# Antibody Fv against a SiaC-family regulatory phosphoprotein domain

The target is a SiaC family regulatory phosphoprotein domain-containing protein from Cytophagales; the sequence used here may be one domain of a longer protein. The binder is an antibody Fv, a heavy-chain variable domain paired with a light-chain one. Residues are numbered sequentially along each chain as shown, not by an antibody scheme.

Target sequence: MLRPLHLERKPDTPAVKFDLNGTLSVAGRSLPENAESFYKPLIDWVDRYADTAEPAVTVLTIELEYFNSSSVKQILMILLKLEELHRKEGKEVQVIWSYNQDDELMEMKGREMESLIDLPFSMQAYSL

Starting design: VH: EVKLEESGGGLVQPGGSMKLSCAASGFDISKMIIDWVRQSPEKGLEWVAEITRVLDRLAIHYAESVKGRFTVSRDDSKSSVYLQMNSLRAEDTGIYYCSGFVYDYWGQGTLVTVSA VL: QVVLTQSPGIMSASPGEKVTITCSASSSVSSMYWFQQKPGTSPKLWIYSTSKLASGVPARFRGSGSGTSYSLTISRMEAEDAATYYCQQQYTTPKTFGGGTKLEIK

A model of the two together, with the target as the first chain:
Amino acid sequence: MLRPLHLERKPDTPAVKFDLNGTLSVAGRSLPENAESFYKPLIDWVDRYADTAEPAVTVLTIELEYFNSSSVKQILMILLKLEELHRKEGKEVQVIWSYNQDDELMEMKGREMESLIDLPFSMQAYSL
Amino acid sequence: EVKLEESGGGLVQPGGSMKLSCAASGFDISKMIIDWVRQSPEKGLEWVAEITRVLDRLAIHYAESVKGRFTVSRDDSKSSVYLQMNSLRAEDTGIYYCSGFVYDYWGQGTLVTVSA
Amino acid sequence: QVVLTQSPGIMSASPGEKVTITCSASSSVSSMYWFQQKPGTSPKLWIYSTSKLASGVPARFRGSGSGTSYSLTISRMEAEDAATYYCQQQYTTPKTFGGGTKLEIK
Repeated sequence: MLRPLHLERKPDTPAVKFDLNGTLSVAGRSLPENAESFYKPLIDWVDRYADTAEPAVTVLTIELEYFNSSSVKQILMILLKLEELHRKEGKEVQVIWSYNQDDELMEMKGREMESLIDLPFSMQAYSL
Repeated sequence: EVKLEESGGGLVQPGGSMKLSCAASGFDISKMIIDWVRQSPEKGLEWVAEITRVLDRLAIHYAESVKGRFTVSRDDSKSSVYLQMNSLRAEDTGIYYCSGFVYDYWGQGTLVTVSA
Repeated sequence: QVVLTQSPGIMSASPGEKVTITCSASSSVSSMYWFQQKPGTSPKLWIYSTSKLASGVPARFRGSGSGTSYSLTISRMEAEDAATYYCQQQYTTPKTFGGGTKLEIK
């Protein structure tokens, strides 16, 4: 039986809130020493969620101040699993990519992810 | 099933005010990405405003043509998003749609006519 | 603001014809969205992220393009495809729509 996945934010790893109602979020900083170990439970959770998801709509919010190159592949794997869900009849997935309006690199990373993934993105700039 | 329904349109004089509602059923509207889009014969489809929940905060953006005159708000207890329109002009005339989840869901529209 | 110019503004096609509608952006965008609208109804999301068909959209539709040049293609025109088609960019605020292409059946 799949349960919500909640991880507290730490200085070098993001807060995670994956709920069965279709509201998913990853927020903070992603600088894990071992990105594969940190993200494995997230990827496994999303894989199981995509198989059995009850909500018609799933929204993933990504709001990262920073993420290192080893996190890129792991985030992409999460998005690819959700892309599989999006293809199922009666299911849809949408991504909110939230970034500081002054962070051109983070904006570019979001648009790069959007170009690689067949999911609708909402690019959301914020100010401090 | 997710449904959106607009209401509150009608006839109003230039300089007047009007408040549109977008009621949602089948999903928690506080978690939707909601856009207001209007349509007229002269301008076609025109994006007006958006309201999106990002984590614990609201992100709200307006088209330049309505900034300072229109305000988006929401009331979670009524599962509704609102568009308060002030200082209305003839060029604001059109059918107003609310649309959800990056335009995947649309209401039927409500007509706003600004005429002296 | 990114201006989208659709071409043609109006066209007719016979059943079975290939149809191509173009959308040109005044500056580069990362993707294009397409909407179908029939008289008296709300717009419907038809193609998102340049090439992905929205739910329920027939496989005869195809979206393509990059940079400043995008298109919507119908491989074989059907009577039910008669509608107005709008392109939209969401790369920069304000989000902007093209002027529409009215597609009629002969």

Nothing here has been measured in a lab: the structures come from a prediction model, and each effect is called from how that model rates the interface.

## The site

The heavy chain sits over target β-strands. Their exposed side chains are mixed: Val57, Val59, Ile96 and Ala27 offer greasy surface, Gln94, Gln124, Thr23 and Thr61 are polar, and Glu63 and Glu92 carry negative charge. The light chain covers a helix containing Arg111 and Glu114, and the loop after it, from Ile117 to Pro120.

In the starting model, heavy-chain Ile33, Thr52, Val54, Leu55 and Phe101 pack across the strands, while heavy-chain Arg57 pairs with target Glu63. Light-chain Tyr48, Lys52 and Tyr91 hold the helix and loop side.

Each trial makes its mutations on the working design, meaning the best-ranked design so far.

## Trial 1: heavy-chain R57T with light-chain S30N

It would seem that R57T and S30N together leave predicted affinity for the target far lower. The working design remains the starting one.

Heavy-chain Arg57, in CDR-H2, forms a salt bridge with target Glu63, hydrogen-bonds to Ser98 and packs against Tyr126. Light-chain Ser30, in CDR-L1, makes only light contact with target Arg111. With both mutations the model no longer places the binder reliably, so there are no new contacts to compare. Threonine is shorter and uncharged, so losing the charge pair with Glu63 is a likely factor, but the trial cannot separate the two mutations.

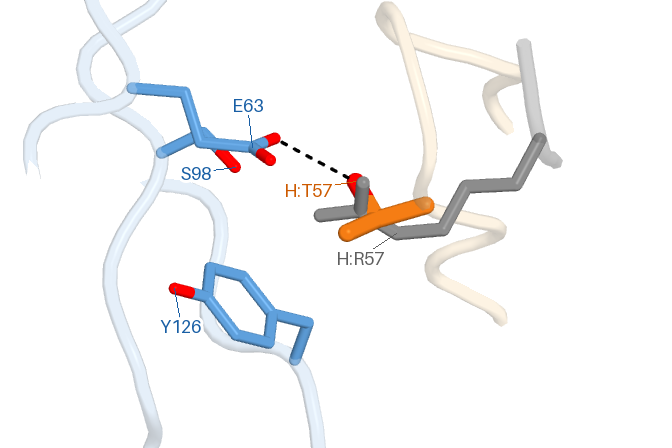
Close-up of heavy-chain R57T near target Glu63, Ser98 and Tyr126, with the old side chain in gray, the new one in orange and the target's residues in blue. These views use one predicted model apiece and draw its polar contacts as dashes; the text counts only contacts that most of the models share.

## Trial 2: heavy-chain T52G

If T52G is tested, it is expected to come out far behind the working design, which stays unchanged.

Heavy-chain Thr52, in CDR-H2, packs against target Ile96 and Gln124. Glycine has no side chain to fill that space, and the predicted pose again becomes unreliable. The probable reason is the lost packing, perhaps along with the extra backbone flexibility glycine allows.

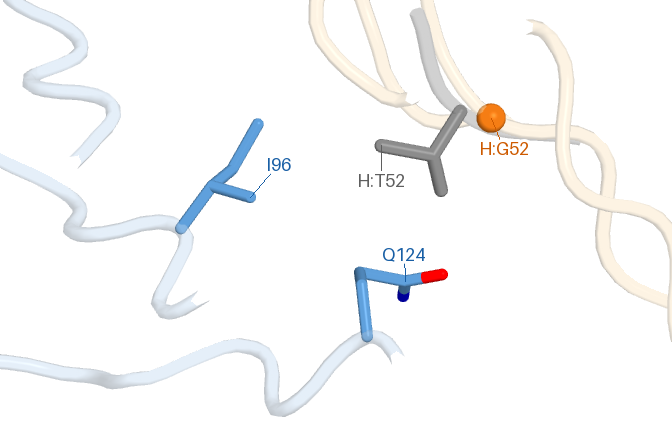
Close-up of heavy-chain T52G near target Ile96 and Gln124, with the variant laid onto the earlier design's pose.

## Trial 3: heavy-chain D104S

Honestly, the D104S mutant looks like an improvement in the model. It becomes the working design.

Heavy-chain Asp104, in CDR-H3, sits close to target Glu92, so two negative charges face each other. Serine is smaller and neutral, and it only grazes Glu92. Elsewhere, heavy-chain Ile33 now also packs against target Gln94. Relief of the charge repulsion is the simplest inference: here, giving up a contact seems better than keeping an unfavorable one.

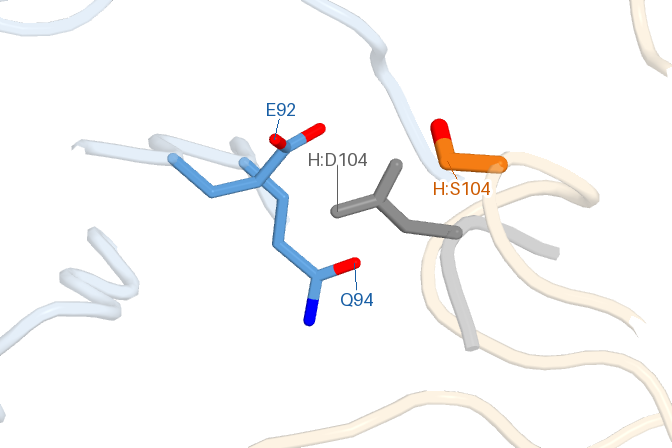
Close-up of heavy-chain D104S near target Glu92 and Gln94.

## Trial 4: heavy-chain L55F

Here is the call for L55F: predicted binding is down. The design carrying D104S stays in place.

Heavy-chain Leu55, in CDR-H2, packs against target Ala27, Thr61 and Glu63. Phenylalanine keeps all three contacts and adds Ser25. Yet two neighbors lose ground: heavy-chain Thr52 no longer packs on Gln124, nor Val54 on Ile96. The larger ring may fit only at its neighbors' expense, so more contact at one position need not mean a better interface.

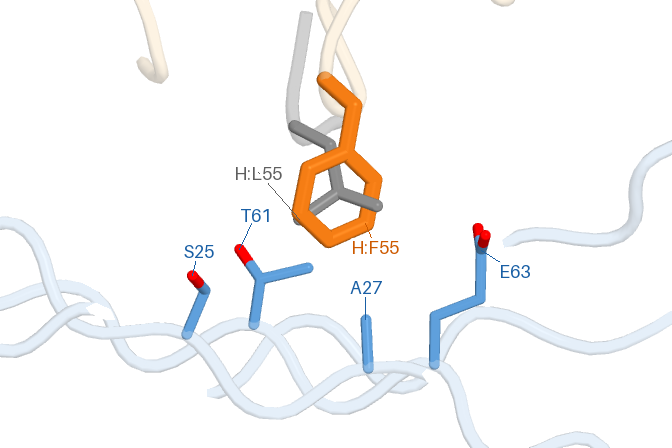
Close-up of heavy-chain L55F near target Ser25, Ala27, Thr61 and Glu63.

## Trial 5: heavy-chain K31H

It would seem that K31H leaves predicted affinity where it was. The mutation is not carried forward.

Heavy-chain Lys31, in CDR-H1, uses its side chain to hydrogen-bond to the backbone of target Asn21. Histidine gives that up, but hydrogen-bonds to target Thr23 and packs against it. Both side chains are polar and can hydrogen-bond, so one interaction plausibly makes up for the other.

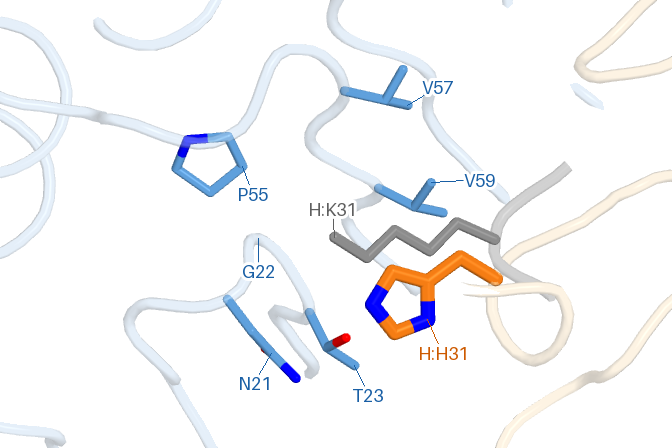
Close-up of heavy-chain K31H near target Asn21, Thr23, Val57 and Val59.

## Trial 6: heavy-chain L55Y

If L55Y is tested, it is expected to come out far behind the working design, and it is set aside.

This trial returns to heavy-chain Leu55. Tyrosine keeps the packing on target Ala27 but loses Thr61 and Glu63. On the other chain, the hydrogen bond from light-chain Tyr48 to the backbone of target Asp118 disappears as well. Tyrosine is both larger and more polar than leucine, and this greasy contact point probably accommodates neither change well.

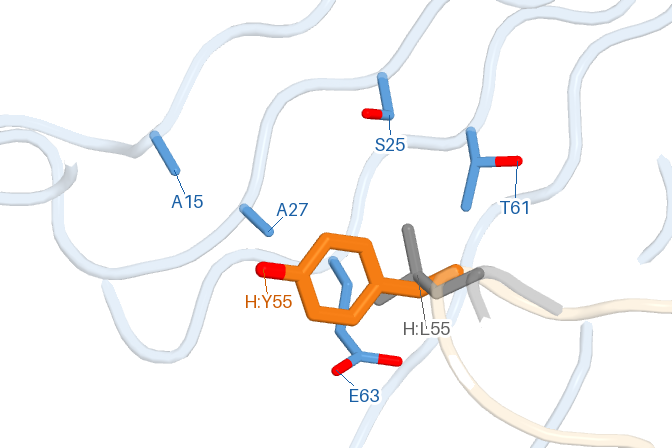
Close-up of heavy-chain L55Y near target Ser25, Ala27, Thr61 and Glu63.

## Trial 7: light-chain Y33K

Honestly, the Y33K mutant looks like a large step backward in the model. The working design is unchanged.

Light-chain Tyr33, in CDR-L1, hydrogen-bonds to target Glu114. On paper, a positive lysine might suit this negative residue, but the model gives Lys33 no lasting contact with the target. The lost hydrogen bond is the likeliest reason for the drop. Opposite charge helps only if the side chain actually settles against its partner.

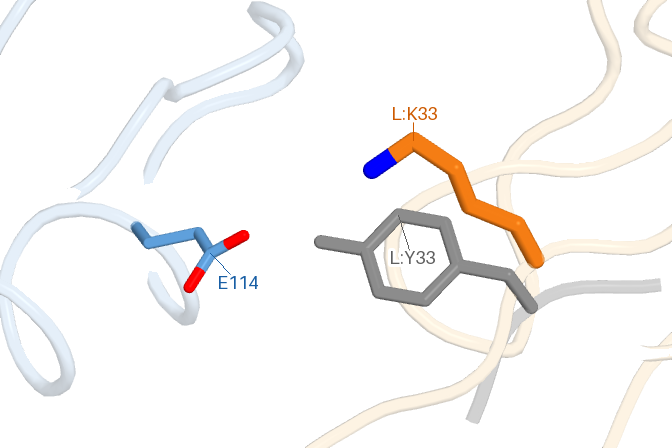
Close-up of light-chain Y33K near target Glu114.

## Trial 8: heavy-chain F101I

Here is the call for F101I: predicted binding is flat. Phenylalanine stays in the working design.

Heavy-chain Phe101, in CDR-H3, packs against target Val57 and Gln94, and isoleucine packs against the same two residues. The one listed loss is at heavy-chain Thr52, which no longer packs on target Gln124. Both side chains are bulky and hydrophobic, which may be most of what this position needs; the aromatic ring does not seem essential.

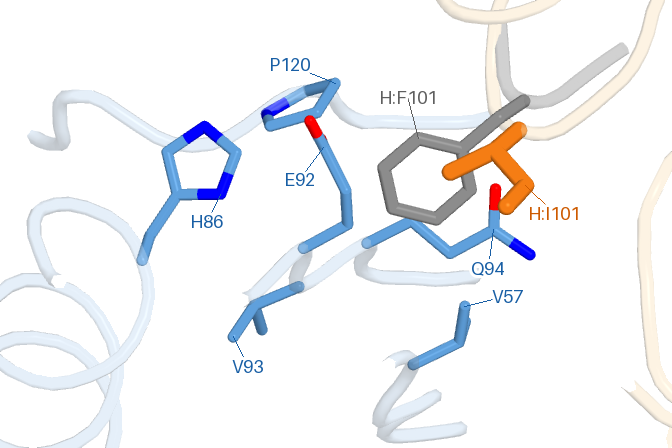
Close-up of heavy-chain F101I near target Val57, Gln94 and Pro120.

## Trial 9: light-chain Q90D

It would seem that Q90D leaves predicted affinity for the target lower. Glutamine is retained.

Light-chain Gln90, in CDR-L3, has no lasting contact with the target. Aspartate comes just within reach of target Arg111, an opposite charge, but forms no firm interaction with it. Meanwhile, light-chain Tyr33 loses its hydrogen bond to target Glu114. That loss may account for the result, since it also accompanies the drop in the Y33K trial.

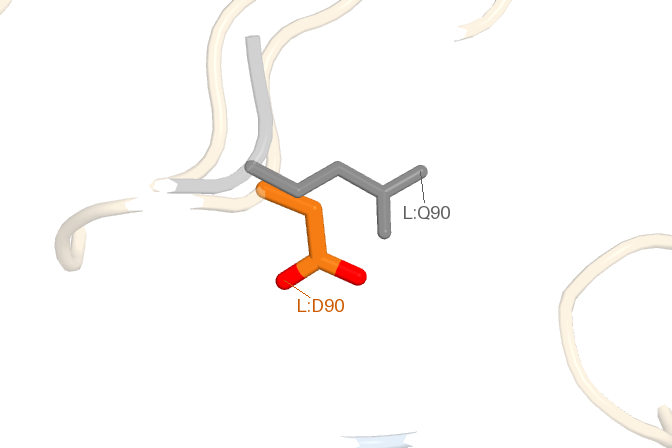
Close-up of light-chain Q90D, with no target residue close enough to be drawn.

## Trial 10: heavy-chain F27Y

If F27Y is tested, it is expected to come out level with the working design, which keeps phenylalanine.

Heavy-chain Phe27, in CDR-H1, packs against target Val57. Tyrosine keeps that packing, and its side chain adds a hydrogen bond to the Val57 backbone. Against this, heavy-chain Tyr105 no longer packs on target Glu92. The gain and the loss may roughly cancel.

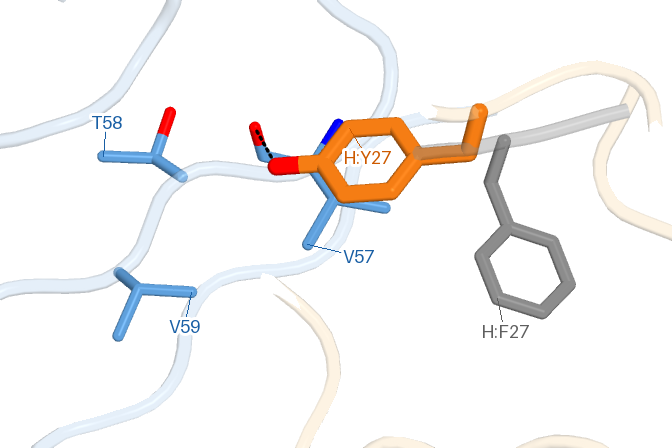
Close-up of heavy-chain F27Y near target Val57, Thr58 and Val59.

## Trial 11: heavy-chain L55I

Honestly, the L55I mutant looks like a large step backward in the model. Leucine stays at position 55.

Isoleucine is as greasy as leucine and the same size, but it branches closer to the backbone. The model loses a reliable pose, so the contacts cannot say what goes wrong. Since size and greasiness are matched, side-chain shape is the natural suspect.

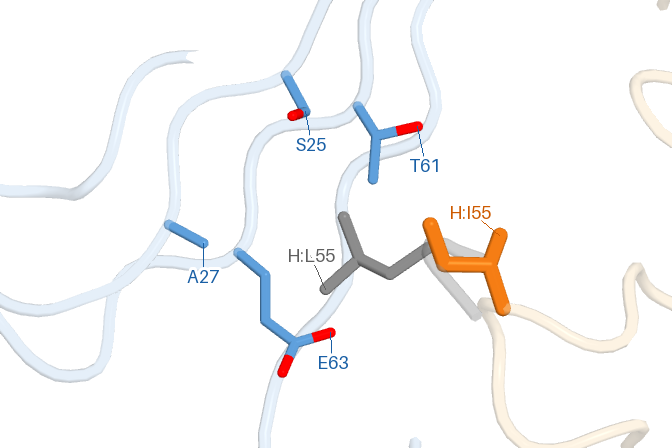
Close-up of heavy-chain L55I near target Ser25, Ala27, Thr61 and Glu63.

## Trial 12: heavy-chain T52V with heavy-chain Y105F

Here is the call for T52V and Y105F together: predicted binding is up. Both mutations enter the working design, alongside D104S.

Heavy-chain Thr52 packs against target Gln124, and valine does the same. Heavy-chain Tyr105, in CDR-H3, both hydrogen-bonds to target Glu92 and packs on it; phenylalanine keeps only the packing. Each mutation removes a hydroxyl group, so a lower cost of burying polar groups may help. No trial separates the pair, so neither mutation can claim the gain.

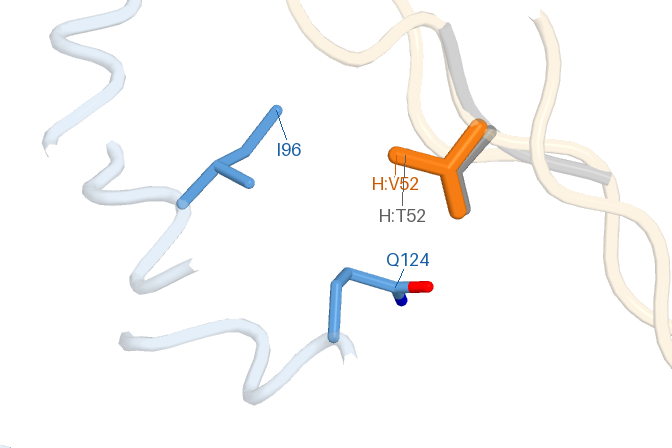
Close-up of heavy-chain T52V near target Ile96 and Gln124.

## Trial 13: light-chain S49H

It would seem that S49H leaves predicted affinity for the target lower. Serine is kept.

Light-chain Ser49, in CDR-L2, hydrogen-bonds to target Glu114. Histidine packs against Glu114 without that hydrogen bond, and light-chain Tyr48 loses its packing on target Pro120. The bulkier ring probably disturbs a spot where a small polar side chain fits well.

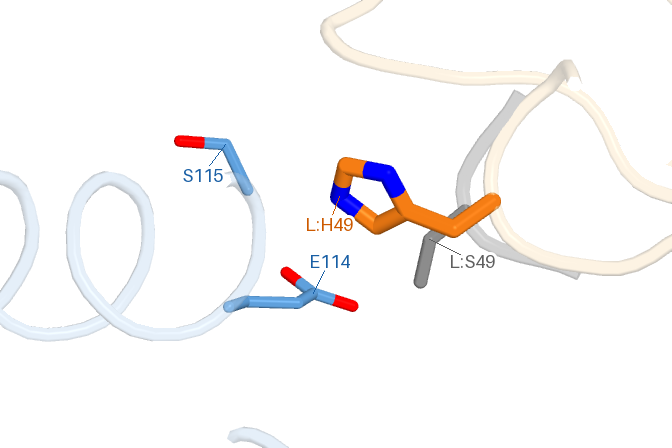
Close-up of light-chain S49H near target Glu114 and Ser115.

## Trial 14: heavy-chain S104G with heavy-chain F105V

If S104G and F105V are tested together, they are expected to come out level with the working design. Neither is carried forward.

In the working design, heavy-chain Ser104 hydrogen-bonds to target Glu92 and heavy-chain Phe105 packs on it. Gly104 and Val105 make no lasting target contact. Also lost are the packing of heavy-chain Ile33 on Ile96 and of Leu55 on Ala27, and the hydrogen bond from the Phe101 backbone to Gln94. The one gain is a hydrogen bond from light-chain Ser30 to target Glu114. So many losses would suggest a drop, and the contacts do not explain why none is predicted.

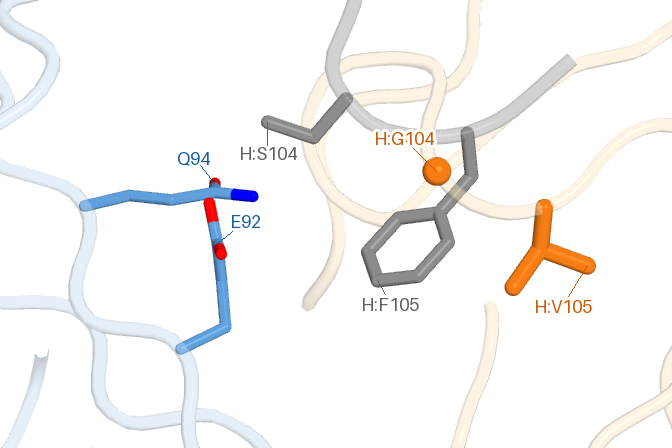
Close-up of heavy-chain S104G and F105V near target Glu92 and Gln94.

## Trial 15: heavy-chain M32L

Honestly, the M32L mutant looks like an improvement in the model. It joins the working design.

Heavy-chain Met32, in CDR-H1, has no lasting contact with the target, and neither does Leu32. The changes appear nearby: heavy-chain Lys31 now packs on target Val59, and heavy-chain Val102 on Ser122. Any benefit is therefore presumably indirect, perhaps through how the loop is supported, but the contacts do not show how.

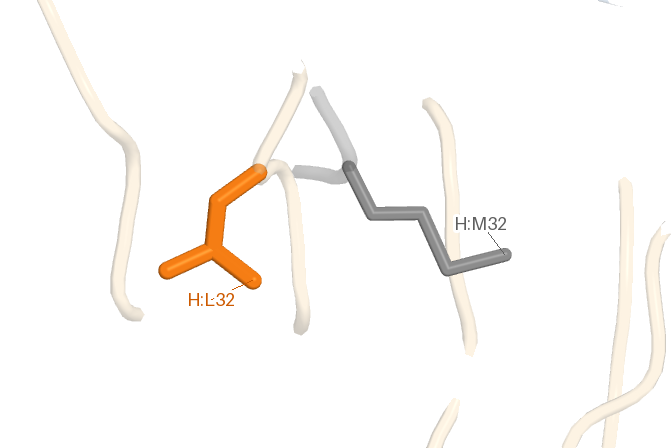
Close-up of heavy-chain M32L, with no target residue close enough to be drawn.

## The final design

The best design overall is the one reached with M32L. It carries heavy-chain M32L, T52V, D104S and Y105F, with the light chain unchanged, and is predicted to bind far better than the starting design.

Final design: VH: EVKLEESGGGLVQPGGSMKLSCAASGFDISKLIIDWVRQSPEKGLEWVAEIVRVLDRLAIHYAESVKGRFTVSRDDSKSSVYLQMNSLRAEDTGIYYCSGFVYSFWGQGTLVTVSA VL: QVVLTQSPGIMSASPGEKVTITCSASSSVSSMYWFQQKPGTSPKLWIYSTSKLASGVPARFRGSGSGTSYSLTISRMEAEDAATYYCQQQYTTPKTFGGGTKLEIK

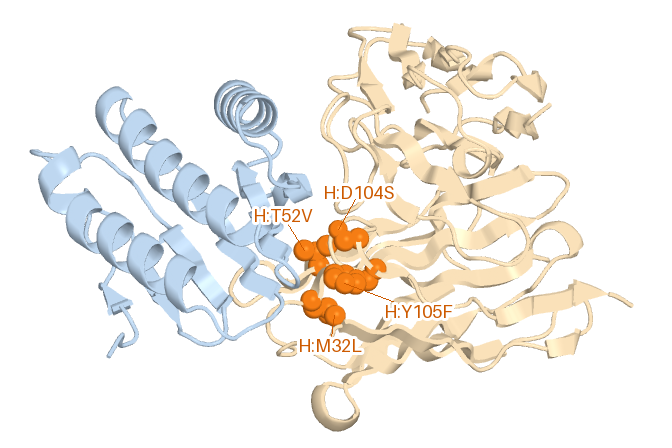
The whole final complex, with the target in pale blue, the binder in pale orange and the side chains that differ from the start as orange spheres.

## What this target wants from a binder

The predictions favor a heavy chain that lays compact hydrophobic side chains across the strands. Position 55 is the most exacting: leucine outranks phenylalanine, tyrosine and isoleucine, so both size and shape seem to count. Position 52 needs a real side chain; glycine fails there, and valine does well, though only alongside Y105F. Position 101 accepts phenylalanine or isoleucine, and position 27 phenylalanine or tyrosine.

Charge needs care. Arg57 is worth keeping opposite target Glu63, although its only replacement is tried together with S30N. Near target Glu92, the predictions disfavor aspartate at position 104. A neutral residue is the better choice, and strong contact with Glu92 looks optional. Position 31 can be lysine or histidine, both able to hydrogen-bond.

On the light chain, target Glu114 favors the hydrogen bonds of Tyr33 and Ser49 over a lysine or a bulky histidine at those positions. Aspartate at position 90 is best avoided. Light-chain Tyr48, Lys52 and Tyr91 also hold the helix and loop in the final model, but no trial changes them, so their importance is inferred from contacts alone.